# Engineering a nanobody against a DUF6148 family protein

The target was a DUF6148 family protein from Bacillales, or possibly one domain of it. Its site combined helices bearing charged and aromatic side chains with a short stretch of strand and loop.

Target sequence: MSNIKNELVDAQEMLKLWRDAEKNLASGRVKSYAVGSRNLTYLDLKEITERITYWENKVKKLKILASGRQIRRAKRFIPRDL

Starting nanobody (VHH): QVQLQESGGGLVQAGGSLRLSCTASGRTSIIEATGWFRQAPGKEREFVATVDSSGSSTDYADSVKGRFTISRDNAKNTVYLQMNSLKPEDTAVYYCAAQLFPGSRDSRRYDYWGQGTQVTVSS

Here is the predicted structure of the unmutated complex.
């Protein structure tokens, strides 16, 4: 199942998008930043920070889930201890 | 990106029922909540209902609670708004919107919007 990998890629791209928005708006490099139907400005920086936190947490969760599938496929069954 | 398309609008008599559909296409996996908003001529766009991506968390405007039901079918990437006991004041253009963040009543937080479907309720 590739849905978890696709979700992880999407989450990473969204995190980059919001980080780039923060960087450009906070520096004054641009006056507005488009996301979908929205035009964000420096007045939206608090919301942008909330979005970054959300996507950071989602990326962490998806990495664990994807790793669980990889770990299950590649993980050796070892009764510890040695 | 995400595209949203509404359907199911039309003319209906007061007391009648209508079901709106909102079908998402594109990168639908990034959608965290889908909602309905409405706008009558000369009025501000107002919140109607929202549902999270799992379908288990919903919220409704007080003016529609008990009459409208939001639901979703994730296999079809479709969110429904079942509108019962319709009143003339429900007449508006209904917009579907998607948020890349947990759901909100605030239209400014919704990142993608459909083009709208007209609902007209006659007395």
């Amino acid at each position: 199942m590739s849905n978890i990998k696709n979700e992880l890629v999407d989450a990473q791209e969204m995190l980059k998008l919001w980080r780039d928005a923060e960087k450009n708006l906070a520096s004054g490099r641009v006056k507005s930043y488009a996301v979908g139907s929205r035009n964000l400005t420096y007045l939206d920086l608090k919301e942008i920070t909330e979005r970054i936190t959300y996507w950071e947490n989602k990326v962490k969760k998806l990495k664990i889930l994807a790793s669980g599938r990889q770990i299950r496929r590649a993980k050796r069954f070892i009764p510890r201890d040695l | 990106q995400v595209q949203l398309q509404e359907s199911g609008g039309g003319l209906v008599q007061a007391g009648g029922s209508l079901r709106l559909s909102c079908t998402a296409s594109g990168r639908t996996s990034i959608i965290e909540a889908t909602g309905w908003f409405r706008q009558a001529p000369g009025k501000e766009r107002e919140f109607v209902a929202t549902v999270d991506s799992s379908g288990s968390s919903t919220d409704y405007a007080d003016s529609v609670k008990g009459r409208f039901t939001i639901s979703r079918d994730n296999a079809k990437n479709t969110v429904y708004l079942q509108m019962n006991s319709l009143k003339p004041e429900d007449t508006a253009v209904y917009y579907c919107a998607a948020q890349l963040f947990p759901g909100s009543r605030d239209s400014r937080r919704y990142d993608y919007w459909g083009q709208g479907t007209q609902v007209t309720v006659s007395s």

Residues are numbered sequentially along each chain, not by an antibody scheme, and every change was made in the nanobody. All structures were computed, and binding outcomes were inferred from them rather than measured. The starting nanobody, the first lead, had no reliably predicted binding pose.

## R27P

Proline replaced R27 in CDR1, which had no assignable contacts. The design performed about as well in silico as the start, which remained the current lead. It too lacked a dependable pose.

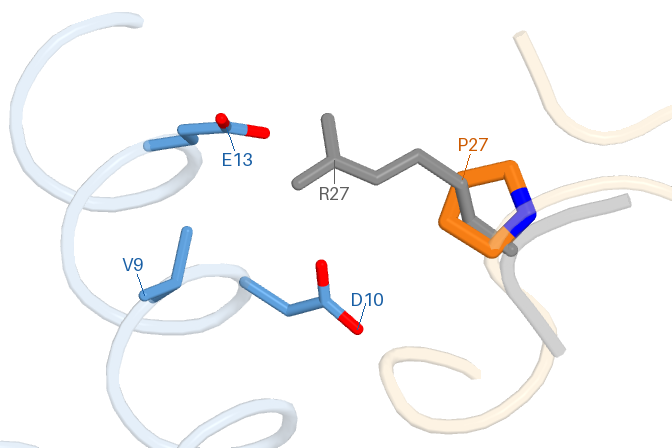
R27P with target V9, D10 and E13, showing the old side chain in gray, the new in orange and target residues in blue. These views use one predicted model apiece and draw its polar contacts as dashes; a bond that most other predictions lack is treated as absent in the text.

## R109N

In CDR3, R109, also without defined partners, became asparagine. The result was a predicted loss. With neither pose trustworthy, contacts could not explain it.

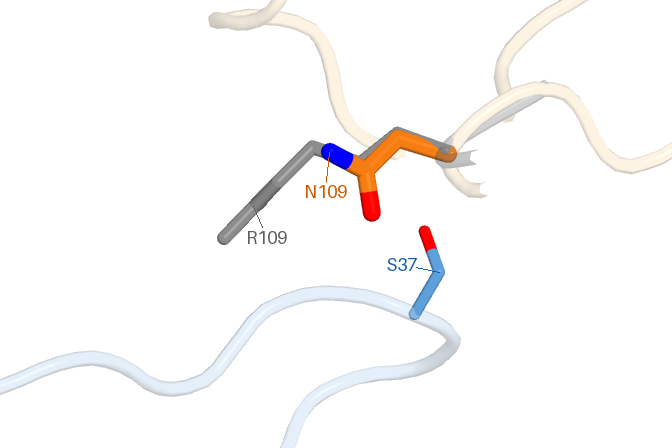
R109N with target S37, the old binder laid onto the new pose.

## E32Q

E32 in CDR1, likewise without established contacts, became glutamine. This design outperformed the start in silico and became the current lead. A credible pose emerged, with Q32 hydrogen bonding to target Y54 and K58 and resting against Y54 and W55. A neutral amide probably suited this aromatic surface better than a carboxylate, which is costly to remove from water.

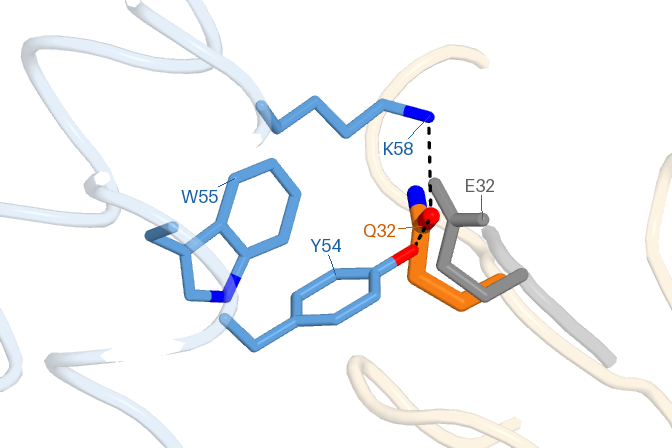
E32Q with target Y54, W55 and K58.

## R109Y

Tyrosine replaced R109, which now lay against target E47, formed a salt bridge with E50 and made a backbone hydrogen bond to R51, despite their like charges. The design underperformed in silico. It could no longer be placed reliably, suggesting that arginine's attraction to the acidic patch outweighed repulsion from target R51.

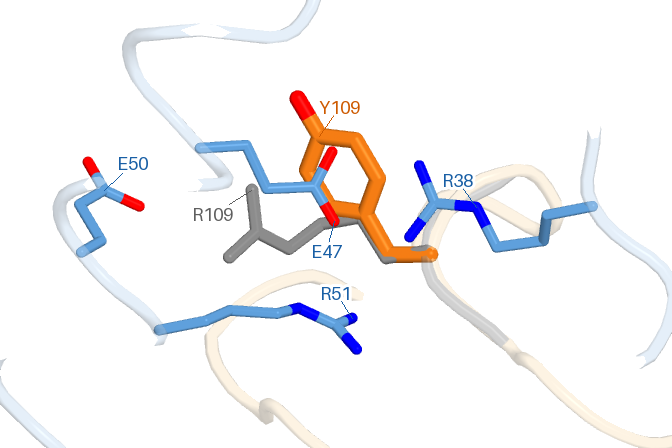
R109Y laid onto the earlier design's pose, with target R38, E47, E50 and R51.

## F101Y

F101 in CDR3, nestled against target E50, R51 and Y54, became tyrosine. A predicted gain followed, and the change was kept. Y101 touched the same residues, while nanobody L100 gained contact with target W18. The hydroxyl may have suited the charged surroundings, although no new hydrogen bond appeared.

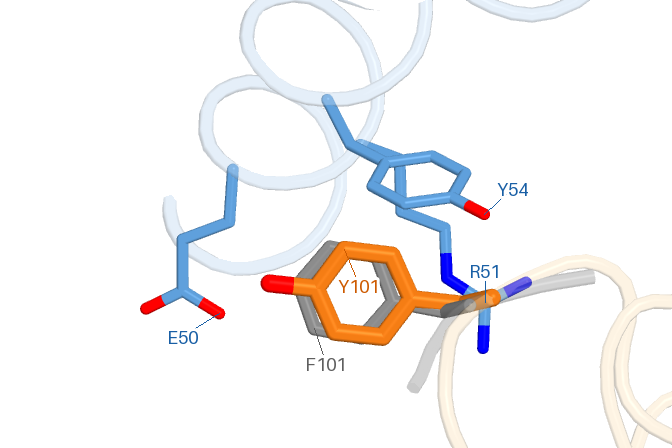
F101Y with target E50, R51 and Y54.

## Y110N

Asparagine replaced Y110, a CDR3 residue that only grazed target R38. The predicted loss was large, and the pose became uncertain. So slight a contact could not explain this; the ring may instead have supported the shape of CDR3.

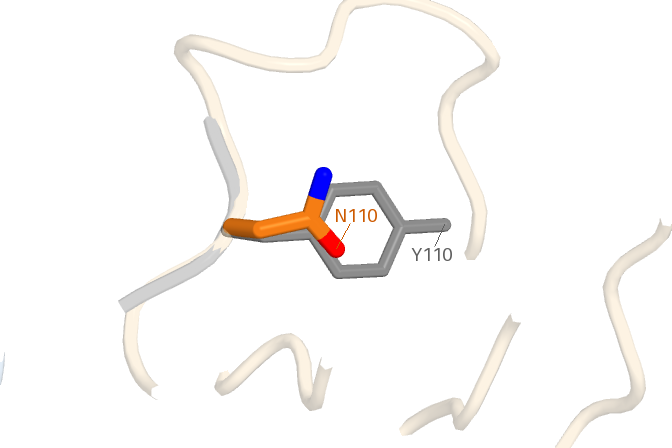
Y110N, with no target residue close enough to be drawn.

## Y101T

Y101, whose ring lay against target E50, R51 and Y54, became threonine. This design underperformed the current lead in silico. T101 hydrogen bonded to target R51 and W55 but no longer reached E50. Nanobody Q32 lost its packing against target Y54, and nanobody L100 its contacts with target W18 and W55. The new bonds apparently could not compensate for the missing ring.

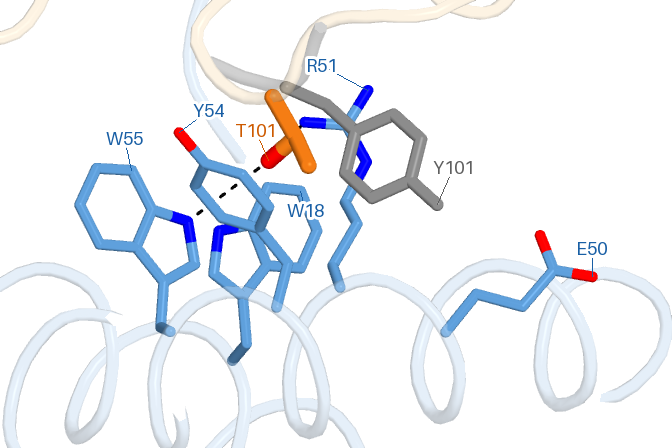
Y101T with target W18, E50, R51, Y54 and W55.

## Y110D

Aspartate replaced Y110, which made only glancing contact with target R38. The design fell far below the current lead in silico and had no convincing pose. Two small polar replacements had now fared alike, pointing to loss of the ring, more than added charge, as the likely cause.

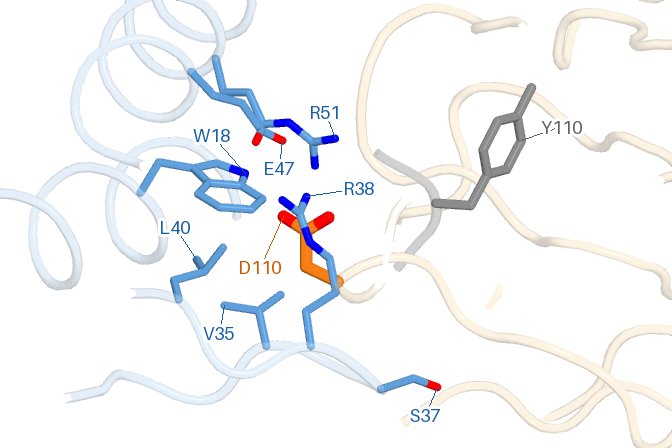
Y110D laid onto the earlier design's pose, with target W18, V35, S37, R38, L40, E47 and R51.

## L100T

L100 in CDR3, which touched target W18 and made a backbone hydrogen bond to W55, became threonine. The change brought a predicted gain and was carried forward. T100 kept the backbone bond, leaned on target M14 instead of W18 and hydrogen bonded to R51. Nanobody framework residue W113 also gained a backbone hydrogen bond to target S37. Threonine probably suited this mixed surface by offering both a methyl group and a hydroxyl.

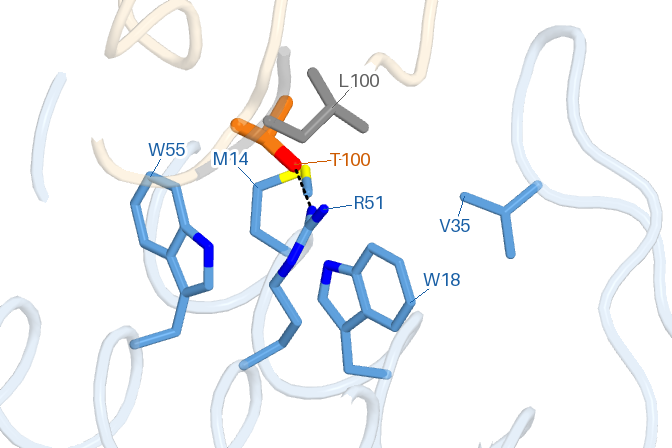
L100T with target M14, W18, V35, R51 and W55.

## Y101F

Y101, still against target E50, R51 and Y54, was returned to phenylalanine. The reversion gave a predicted loss. The ring retained its partners, and nanobody I30 even gained contact with target W55, so the contacts did not explain the result. It did agree with the earlier preference for the hydroxyl.

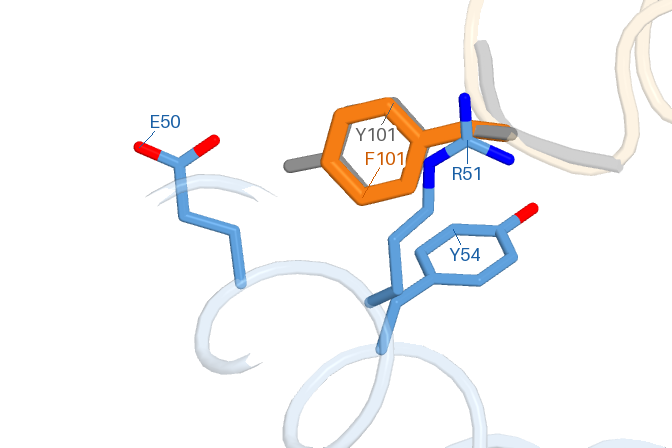
Y101F with target E50, R51 and Y54.

## S29N

S29 in CDR1, hydrogen bonded to target D10, became asparagine. Predicted performance was essentially unchanged, and serine stayed. N29 preserved the bond and added packing against target E7 and D10, apparently to little benefit.

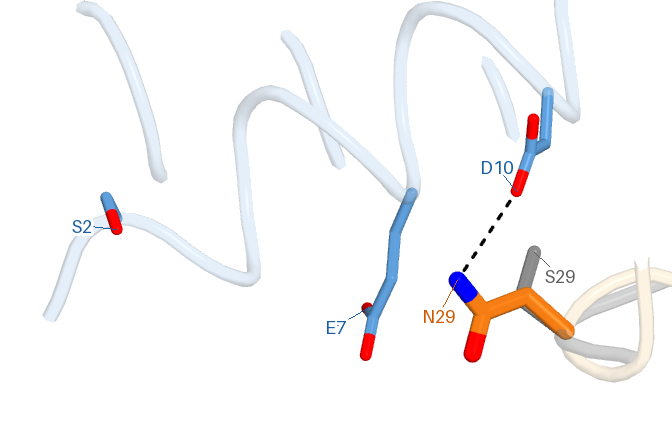
S29N with target S2, E7 and D10.

## S29H

Histidine replaced the same serine, the hydrogen bond partner of target D10. In silico, the design underperformed the current lead. H29 still bonded to target D10 and also pressed against it, leaving no obvious cause. Its ring may have been harder to accommodate than serine or asparagine.

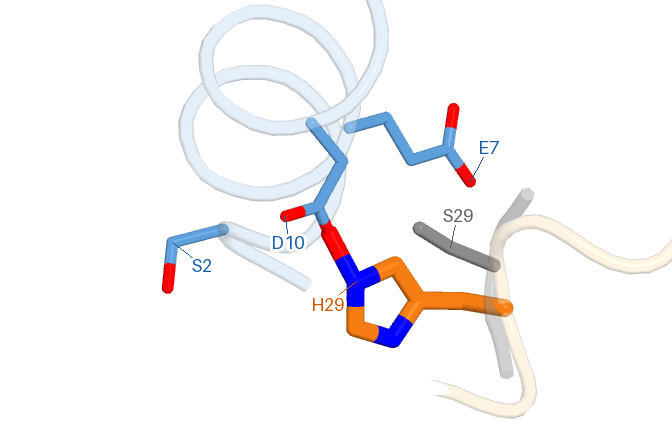
S29H with target S2, E7 and D10.

## I30T

I30 in CDR1, in contact with target D10 and M14, became threonine. The design outperformed the current lead in silico and replaced it. T30 kept both contacts and added target W55, while nanobody R27 exchanged its salt bridge with target E13 for packing. A smaller, partly polar side chain plausibly fitted better where acidic and hydrophobic surfaces met.

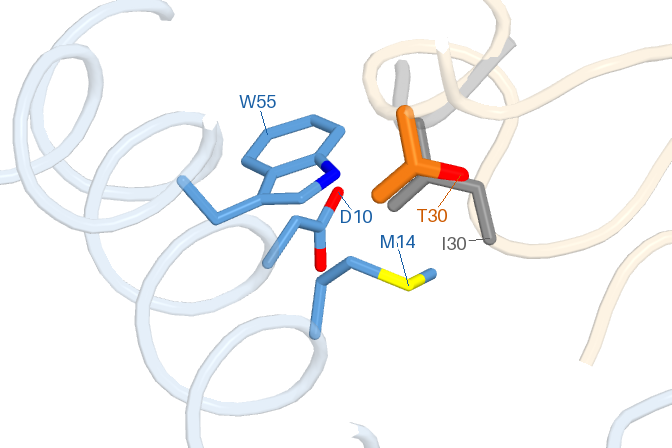
I30T with target D10, M14 and W55.

## R108S

Serine replaced R108, a CDR3 residue with a backbone hydrogen bond to target R38. The change was neutral in silico and was not adopted. The bond persisted, consistent with an interaction that needed no particular side chain.

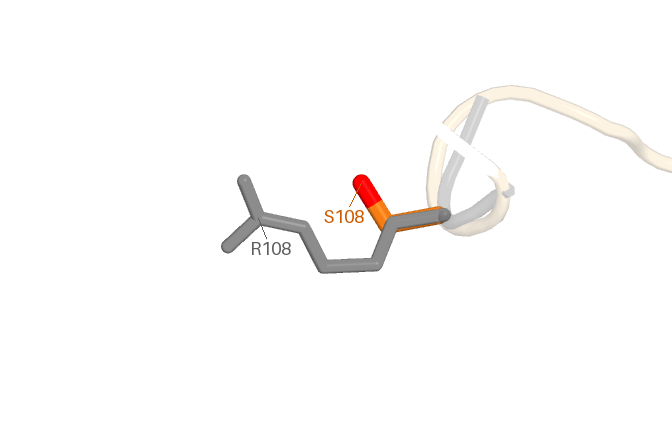
R108S, with no target residue close enough to be drawn.

## Y112F

Y112 in CDR3, lying against target G36, became phenylalanine. There was no clear predicted gain or loss, and the current lead stood. F112 covered the same glycine, so this hydroxyl seemed dispensable.

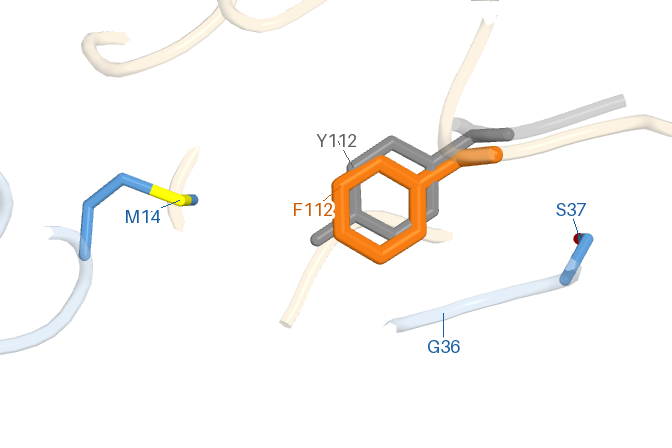
Y112F with target M14, G36 and S37.

## D111E

Glutamate replaced D111 in CDR3, which formed salt bridges with target R38 and R51, packed against R38 and bonded backbone to backbone with S37. The design roughly matched the current lead in silico and was set aside.

E111 lost the salt bridge to target R38 but kept the other contacts and added a bond to S37. Nanobody Q99 engaged target R51, and nanobody R27 regained its salt bridge with target E13. However, nanobody T30 and W113 lost their contacts with target W55 and S37, respectively. These shifts probably offset one another.

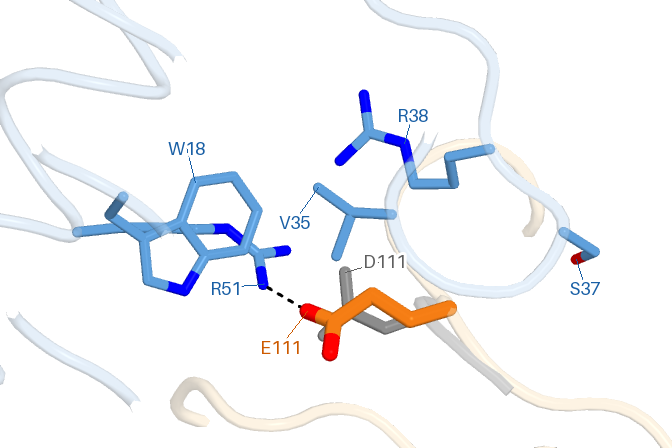
D111E with target W18, V35, S37, R38 and R51.

## Y101D

Aspartate replaced Y101, whose ring spanned target E50, R51 and Y54. A large predicted loss resulted. D101 formed a salt bridge with target R51 but lost E50 and Y54. Nanobody Q32 lost its bond to target K58, and nanobody D111 came near the like-charged target E47. Removing the ring while adding negative charge near an acidic patch probably cost more than the salt bridge returned.

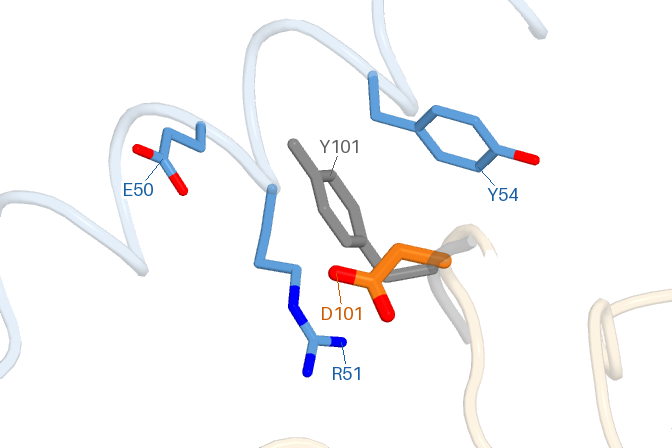
Y101D with target E50, R51 and Y54.

## I30T+E32Q+L100T+F101Y

The best design carried these four changes. It far outperformed the start in silico and had a confidently predicted interface.

Final sequence: QVQLQESGGGLVQAGGSLRLSCTASGRTSTIQATGWFRQAPGKEREFVATVDSSGSSTDYADSVKGRFTISRDNAKNTVYLQMNSLKPEDTAVYYCAAQTYPGSRDSRRYDYWGQGTQVTVSS

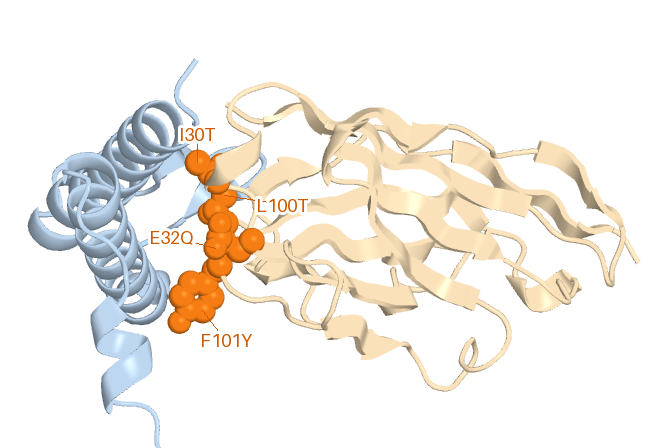
The final complex, with the target pale blue, the nanobody pale orange and side chains that differ from the start as orange spheres.

## What the predictions favored

On the target's helices, the predictions favored side chains combining packing with polarity. Nanobody position 32 preferred a neutral amide against target Y54, W55 and K58. Position 101 preferred an aromatic ring, best as tyrosine, across target E50, R51 and Y54. Threonine surpassed larger aliphatic residues at nanobody positions 30 and 100, beside target M14 and W55.

Complementary charges surrounded this center: nanobody R109 paired with target E47 and E50, and nanobody D111 with target R38 and R51. Backbone hydrogen bonds from nanobody positions 108, 111 and 113 engaged target S37 and R38. S29N, R108S, D111E and Y112F were each tolerated without benefit.

The predictions argued against replacing nanobody R109 or placing histidine at position 29. Above all, they disfavored exchanging nanobody Y101 or Y110 for small polar or acidic residues, even though Y110 scarcely reached the target.